# Tuning a minibinder against a DUF2442 domain-containing protein

The target is a DUF2442 domain-containing protein from the FCB group of bacteria. Its site is a patch of strands and loops presenting aromatic and charged side chains.

Target sequence: MDNGEIREALLRGYDKVRWLDEAKRLECHRPSILDIRFDESHMHVYLDDDRGISVPLRWYPRLYFGSPEDRADWELWCHESEDVYDVIAWETLDEHIRLESLLAGRASRESVTSIRRWLKGERLYEVYDE

Starting binder: SRKLSPQQLHYVGKEVIYYLRDQGYSDAEIAAAIENPDFVREVAKRELGVDFDDDPGQFADFVYQLKKLAKIML

The predicted pose of the binder on its target:
């Protein structure tokens, strides 16, 4: 098999993907989150446009100090569009992260005081109460 | 405009407070600002894309959640 033939096949695939992705971006839409995985230091977020974003857990103290089980217990929400899943919600940790914030490189904006209250076990079980 | 659950209203309230922090408001300034319903309605609408204009009951529920959040976050 010829290395030149392999390269040309890859370039054809790239050109096709690049064109299609650009056209979709010009029409609109933010991607949806498909999956989230963790290692010991990072959260890895996978999007439906084949991108992945990795962010340090230390940027999100509730995730960083949470148990592995609590970190894994996420669900996906829609912020604006009903079929674009661009918010990660952790009910047990009371943490929410928008895809827009991940793309912007924005860490948690929670105060140290609020984090200390959480770590001491202060729970706001009535927060969702009407 | 869509209907939001109490959990989603809680989330939107957190996002309003975070937005104001990003704009340089102190916690005291945020506490004062959220006492103005027209102001927080406009922040939610313009900055977060959450429009309460045609659902006063939902907006009242949102303000309730926001005031509870202020007690714990500020």
């Amino acid at each position: 098999m010829d290395n030149g033939e392999i390269r040309e096949a890859l370039l054809r695939g790239y050109d096709k993907v690049r064109w299609l992705d650009e056209a979709k971006r010009l029409e609109c839409h933010r991607p949806s989150i498909l999956d989230i995985r963790f290692d010991e230091s990072h959260m890895h977020v996978y999007l439906d446009d084949d991108r992945g974003i990795s962010v340090p857990l230390r940027w999100y103290p509730r995730l960083y100090f949470g148990s592995p089980e609590d970190r894994a217990d996420w669900e996906l929400w829609c912020h604006e569009s009903e079929d674009v899943y661009d918010v990660i919600a952790w009910e047990t940790l009371d943490e929410h992260i928008r895809l827009e914030s991940l793309l912007a490189g924005r860490a948690s904006r929670e105060s140290v005081t609020s984090i200390r209250r959480w770590l001491k076990g202060e729970r706001l079980y009535e927060v969702y109460d009407e | 405009s869509r209907k939001l659950s109490p959990q989603q209203l809680h989330y939107v309230g957190k996002e309003v407070i975070y937005y104001l922090r990003d704009q340089g408001y102190s916690d005291a300034e945020i506490a004062a600002a959220i006492e103005n319903p027209d102001f927080v309605r406009e922040v939610a609408k313009r900055e977060l894309g959450v429009d309460f204009d045609d659902d006063p009951g939902q907006f009242a529920d949102f303000v309730y959640q926001l005031k509870k959040l202020a007690k714990i976050m500020l």

The binder has 74 residues, so higher numbers belong to the target, and lower ones to the binder unless stated. Its helix 1 lies across the target's W77, H79, D94, H96, R98 and R109, while its opening loop and helices 3 and 4 add contacts. Every structure and binding change here is computed, and none is confirmed by measurement. Each candidate is compared with the incumbent, the best design so far.

## P6K, Y18D and I72L

Bearing P6K, Y18D and I72L, the binder is predicted to bind much less strongly, so the starting design stays. K6 finds no steady partner, while L72 keeps its predecessor's contacts and adds the target's V127. D18 still meets R109, but K14 loses its hydrogen bond to H96. Losing the tyrosine ring may be costly, though the three changes cannot be separated.

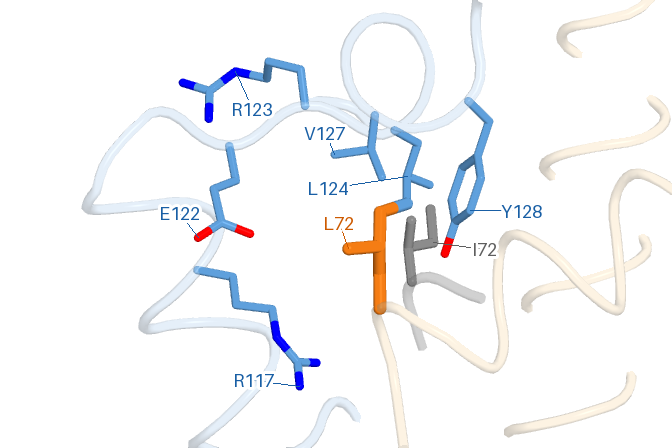
I72L near the target's R117, L124 and V127, with the old side chain gray, the new one orange and target residues blue. Only one of the repeated predictions is pictured each time, with dashes for its possible hydrogen bonds; the text goes by what most predictions agree on, which may be fewer bonds.

## Q8W

Q8W is predicted to enhance affinity and becomes the incumbent. Both side chains lie against the target's W77 from helix 1, but an indole presumably offers it a broader nonpolar face. The opening loop also gains contacts: R2 pairs with E75 and rests on W77, and K3 hydrogen-bonds to the H79 backbone.

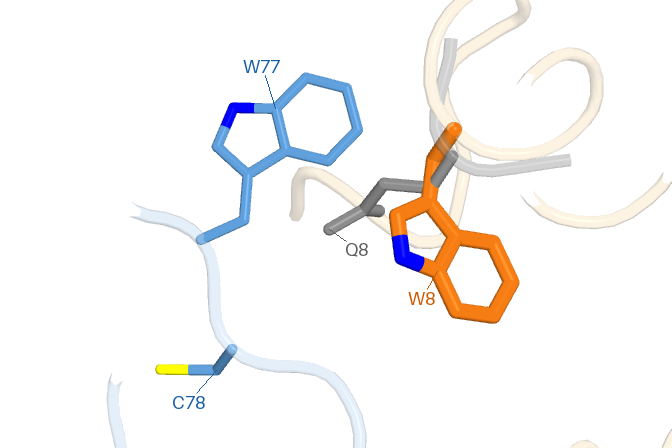
Q8W beside the target's W77 and C78.

## R21E

R21E is predicted to be detrimental to binding and is dropped. From helix 1, arginine donates a hydrogen bond to the backbone of the target's R109. Glutamate cannot act as that donor and only grazes R109, which probably explains the loss.

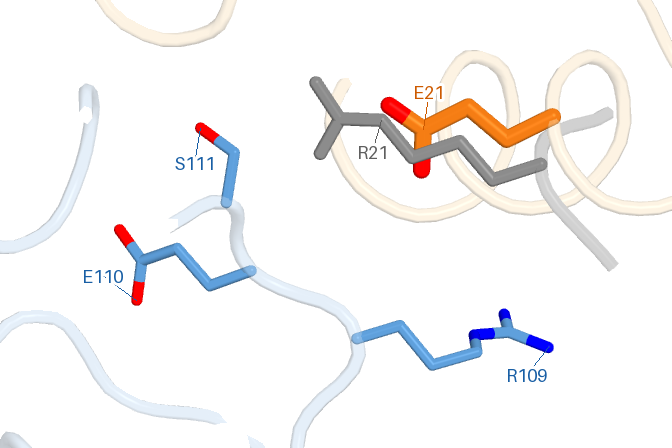
R21E beside the target's R109, E110 and S111.

## K3F

Computed affinity after K3F stands about level with the incumbent's, and K3 stays. Phenylalanine gives up the hydrogen bond to the target's H79 backbone, R2 leaves E75 and W77, and E15 switches its salt bridge from R98 to R109. These loop contacts appear to contribute little.

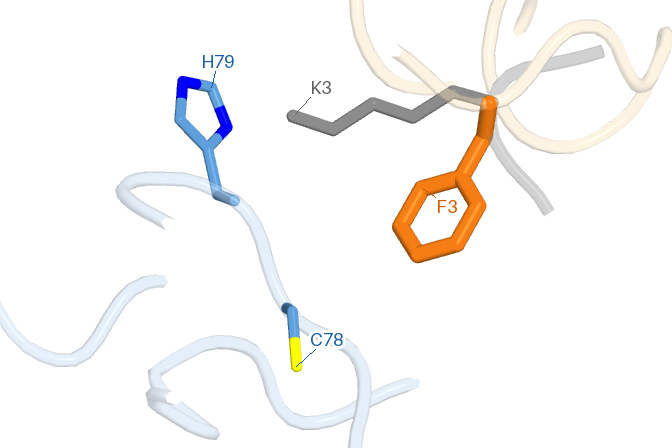
K3F near the target's C78 and H79.

## K68Q

The K68Q variant loses predicted affinity and is set aside. On helix 4, lysine lies against the target's Y128 and hydrogen-bonds to its backbone, whereas glutamine merely brushes V127 and Y128. R2 and K3 lose contacts too. Glutamine seems to give up an interaction without offering anything in return.

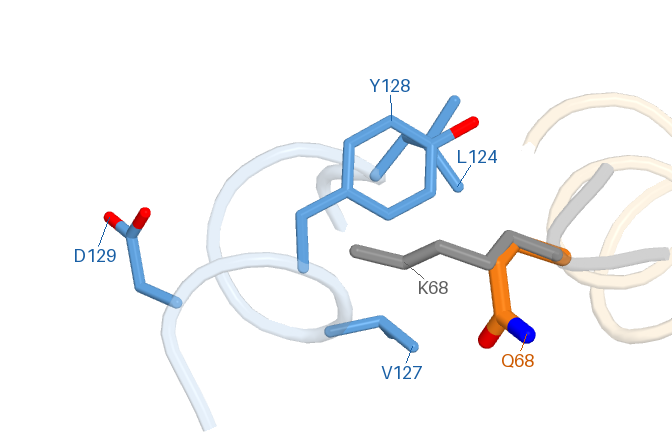
K68Q near the target's V127 and Y128.

## R2Y and H10I

With R2Y and H10I, the candidate is expected to bind less tightly, and neither is kept. Y2 stays on the target's W77 but trades the E75 salt bridge for a hydrogen bond to the C78 backbone. I10 retains L124 but loses histidine's hydrogen bond to D94, plausibly because an acid is poorly served by a hydrocarbon neighbor.

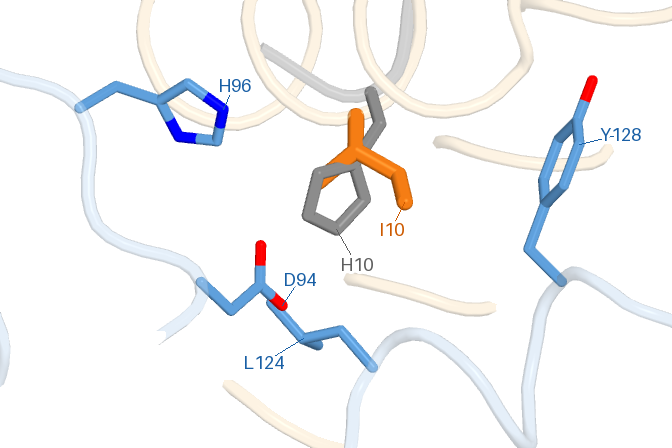
H10I near the target's D94, H96 and L124.

## E15A

Bearing E15A, the binder is predicted to bind far less strongly, and the incumbent stands. Glutamate packs against the target's R98 and forms a salt bridge with it. The variant has no reliable pose, but alanine removes both reach and polarity, and either could matter.

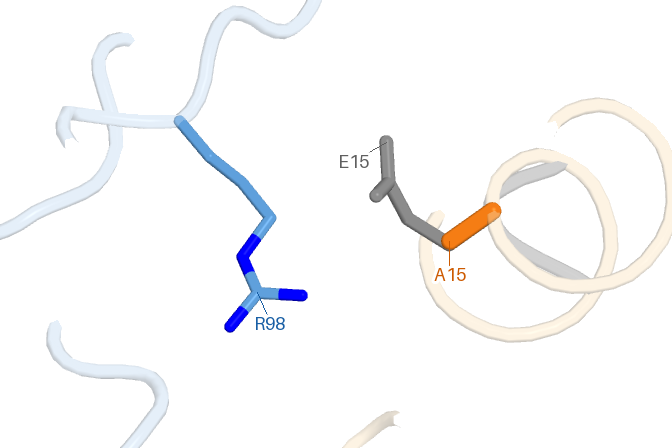
E15A laid onto the earlier design's pose, beside the target's R98.

## R2T and Y11T

Together, R2T and Y11T sharply reduce predicted affinity and are rejected. T2 loses the salt bridge to the target's E75. Y11 touches W77, H79, V87, H96 and R98 and hydrogen-bonds to H79, whereas threonine reaches only W77 and H96. Underfilling that central space is the likelier cause, though this pair does not isolate it.

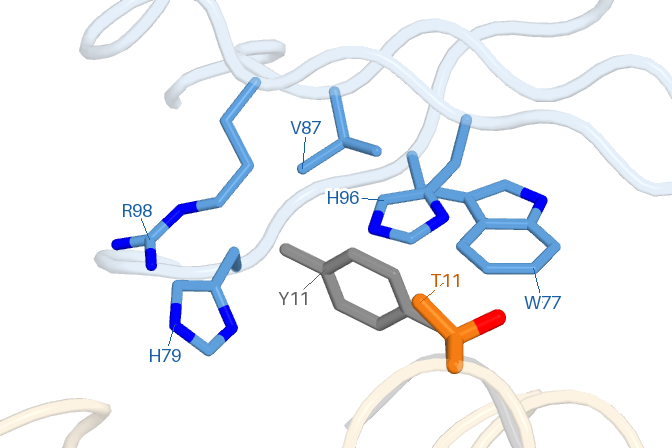
Y11T among the target's W77, H79, V87, H96 and R98.

## K71I and M73F

K71I with M73F is predicted to benefit binding, and both pass into the incumbent. Position 71 hardly meets the target's R117 either way. M73 only skims S111 and R117, but F73 settles against the target's R62 and E110, and Y18 also gains E110. The ring may give helix 4 a firmer seat, though the credit belongs to the pair.

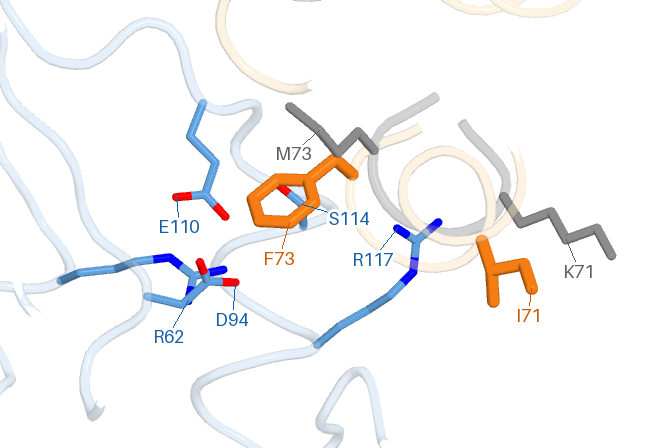
M73F and K71I near the target's R62, E110 and R117.

## Q7W, W8V and Y64R

Predicted affinity after Q7W, W8V and Y64R falls below the incumbent's, so none is retained. W7 exchanges the target's Y128 for W77, E91, D94, H96 and Y125. V8 keeps W77 but loses the tryptophan's contacts with C78 and H79, and position 64 has no stable partner either way. Added bulk at 7 may not replace the ring at 8.

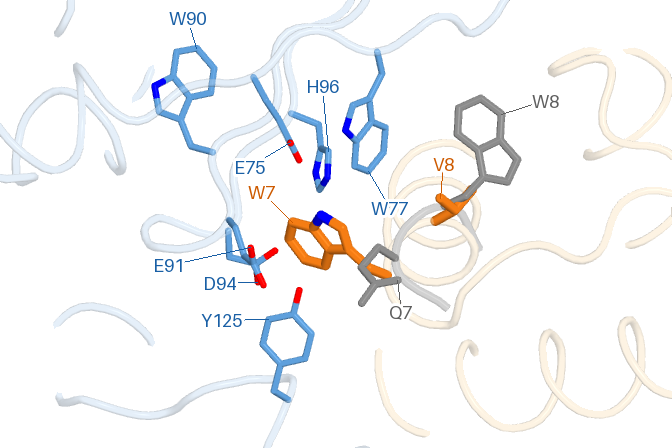
Q7W and W8V near the target's W77, E91, D94 and H96.

## P6D, Y11I and Y18R

The P6D, Y11I and Y18R candidate loses a great deal of predicted affinity and is discarded. With no dependable pose, only the old contacts guide us. Both interface tyrosines are gone, and the new charges could face like charges: position 6 lies near the target's D129 and E130, and position 18 against R109.

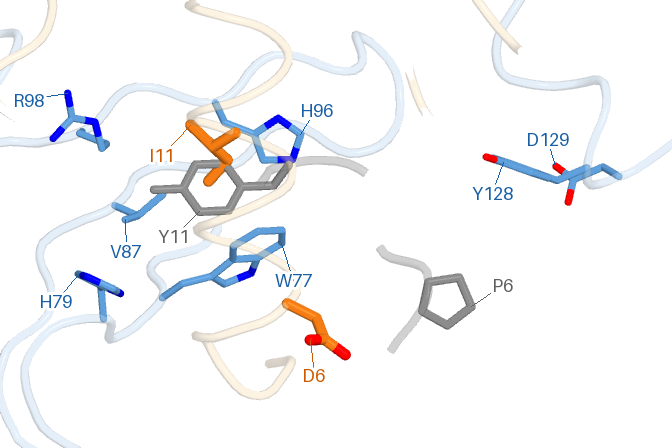
Y11I and P6D with the target's W77, H79, H96 and D129.

## K3E, Q7E and K14A

With K3E, Q7E and K14A, the binder is expected to bind far less tightly, and the incumbent holds. The model cannot place this candidate confidently. K14 had formed a salt bridge with the target's D94 and hydrogen bonds to its backbone and to H96, all impossible for alanine's methyl group. The two added acids may also contribute.

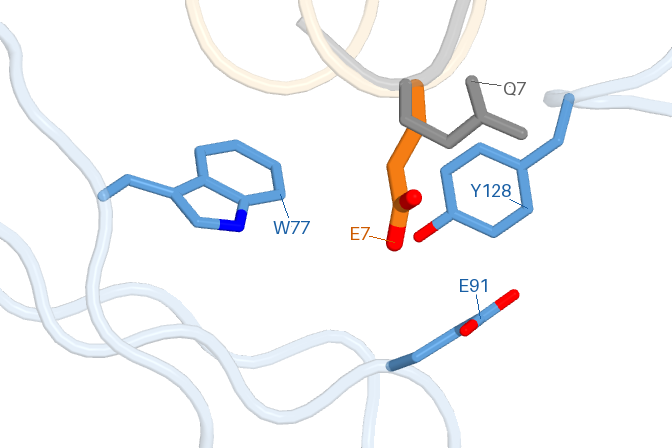
Q7E laid onto the earlier design's pose, near the target's W77, E91 and Y128.

## Q7Y and I71M

Bearing Q7Y and I71M, the binder is predicted to bind less strongly, and both are dropped. Y7 adds packing on the target's W77, E91 and H96 and a hydrogen bond to H96, while position 71 remains marginal. W8, however, loses C78 and H79. A ring at 7 may unsettle its neighbor, offsetting its own contacts.

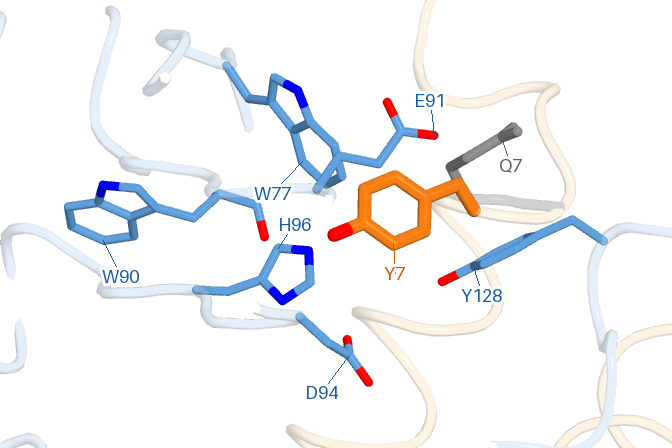
Q7Y near the target's W77, E91, H96 and Y128.

## E15Q, K68V and L69V

Together, E15Q, K68V and L69V enhance predicted affinity, and all three enter the incumbent. The contacts explain this poorly. Q15 gives up salt bridges to the target's R98 and R109, V68 loses a hydrogen bond to the E126 backbone, and position 69 stays unengaged. K14 does gain packing on H96, and F73 on D94. Those lost bonds are apparently dispensable in this combination.

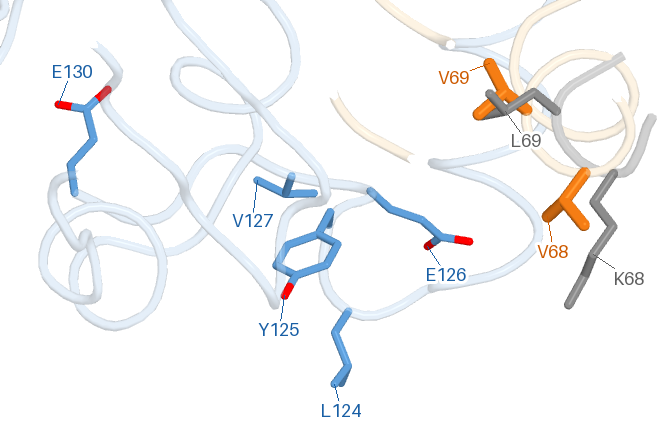
K68V and L69V near the target's L124, E126 and V127.

## Y11Q

Y11Q is predicted to be severely detrimental to binding and is rejected. No credible pose emerges. This single change isolates the tyrosine: glutamine can hydrogen-bond, but presumably cannot replace a ring spanning the target's W77, H79, V87, H96 and R98.

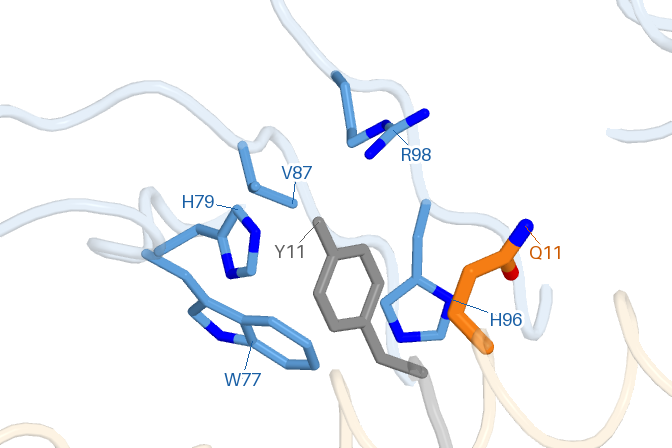
Y11Q among the target's W77, H79, V87, H96 and R98.

## R2W and Y11Q

Computed affinity after R2W and Y11Q stands far below the incumbent's, and neither is kept. W2 moves from the target's E75 and W77 to C78 and E82, and W8 comes off W77. Q11 preserves the hydrogen bond to H79 but packs only on W77 and H96, suggesting that the bond alone is insufficient.

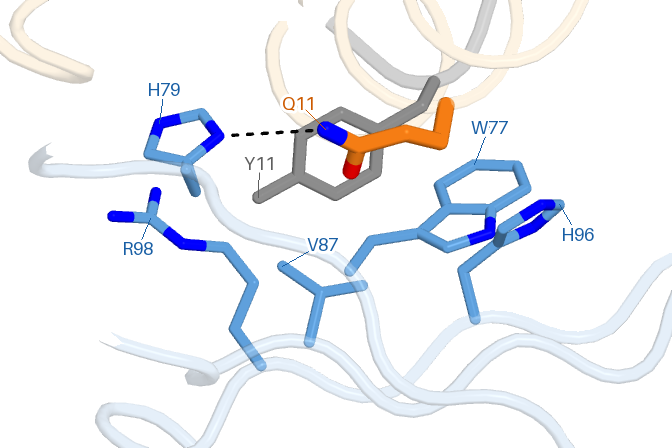
Y11Q with the target's W77, H79 and H96.

## Q15K

The Q15K variant suffers a large loss of predicted affinity, so Q15 stays. Glutamine sits lightly by the target's H96 and R98, whereas lysine presses a positive charge against R98. Y11 also loses its hydrogen bond to H79. Repulsion beside the central tyrosine is a reasonable explanation.

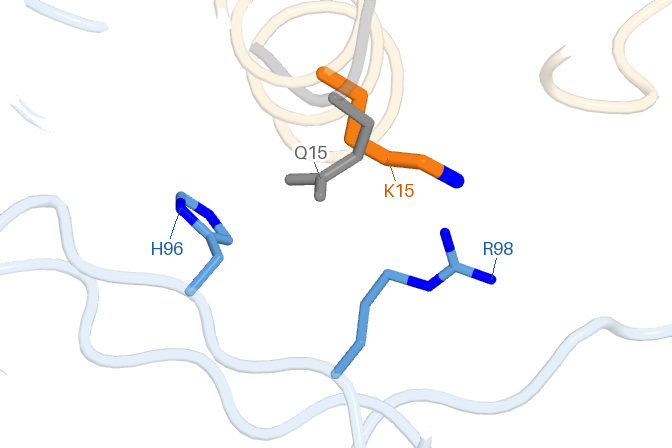
Q15K beside the target's H96 and R98.

## Q15R, Y18F and R21E

With Q15R, Y18F and R21E, the candidate is expected to bind much less tightly and is not adopted. R15 hydrogen-bonds to the target's H79 but again puts like charge beside R98. F18 keeps E110 and loses R109, while E21 forfeits the hydrogen bond to the R109 backbone. Any of these could contribute.

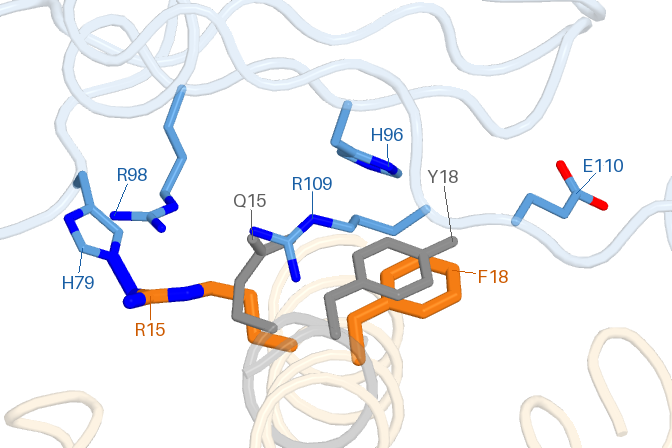
Q15R and Y18F near the target's H79, R98, R109 and E110.

## What this target wants

The best design carries Q8W, E15Q, K68V, L69V, K71I and M73F. It is predicted to bind far more strongly than the starting binder, with a confidently modelled interface.

Final binder: SRKLSPQWLHYVGKQVIYYLRDQGYSDAEIAAAIENPDFVREVAKRELGVDFDDDPGQFADFVYQLKVVAIIFL

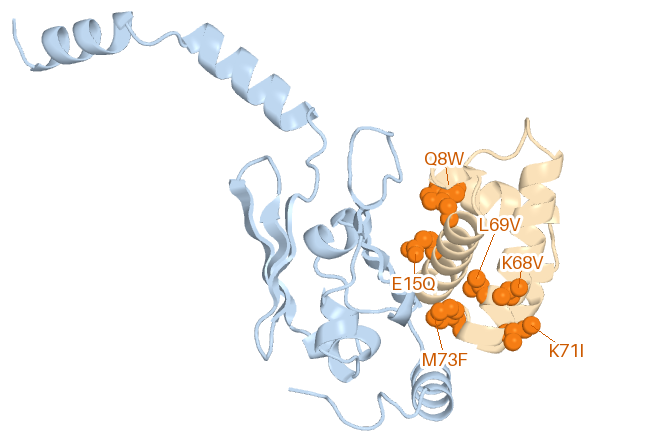
The whole final complex, with the target pale blue, the binder pale orange and side chains that differ from the start as orange spheres.

The predictions favor an interface carried by the binder's helix 1. Position 11 wants tyrosine, combining broad packing with a hydrogen bond to the target's H79, and position 8 favors tryptophan against W77. Position 15 suits glutamate or glutamine beside R98, while R21 supplies a donor to the R109 backbone.

On evidence from combined changes, the predictions also favor H10 and K14 facing the target's D94, Y18 against R109 and E110, and phenylalanine at 73 against the target's R62 and E110. Position 3 appears tolerant, and position 68 depends on context.

They disfavor smaller side chains at 11, alanine or positive charge at 15, glutamate at 21 and, less certainly, bulky rings at 7, even when those add contacts.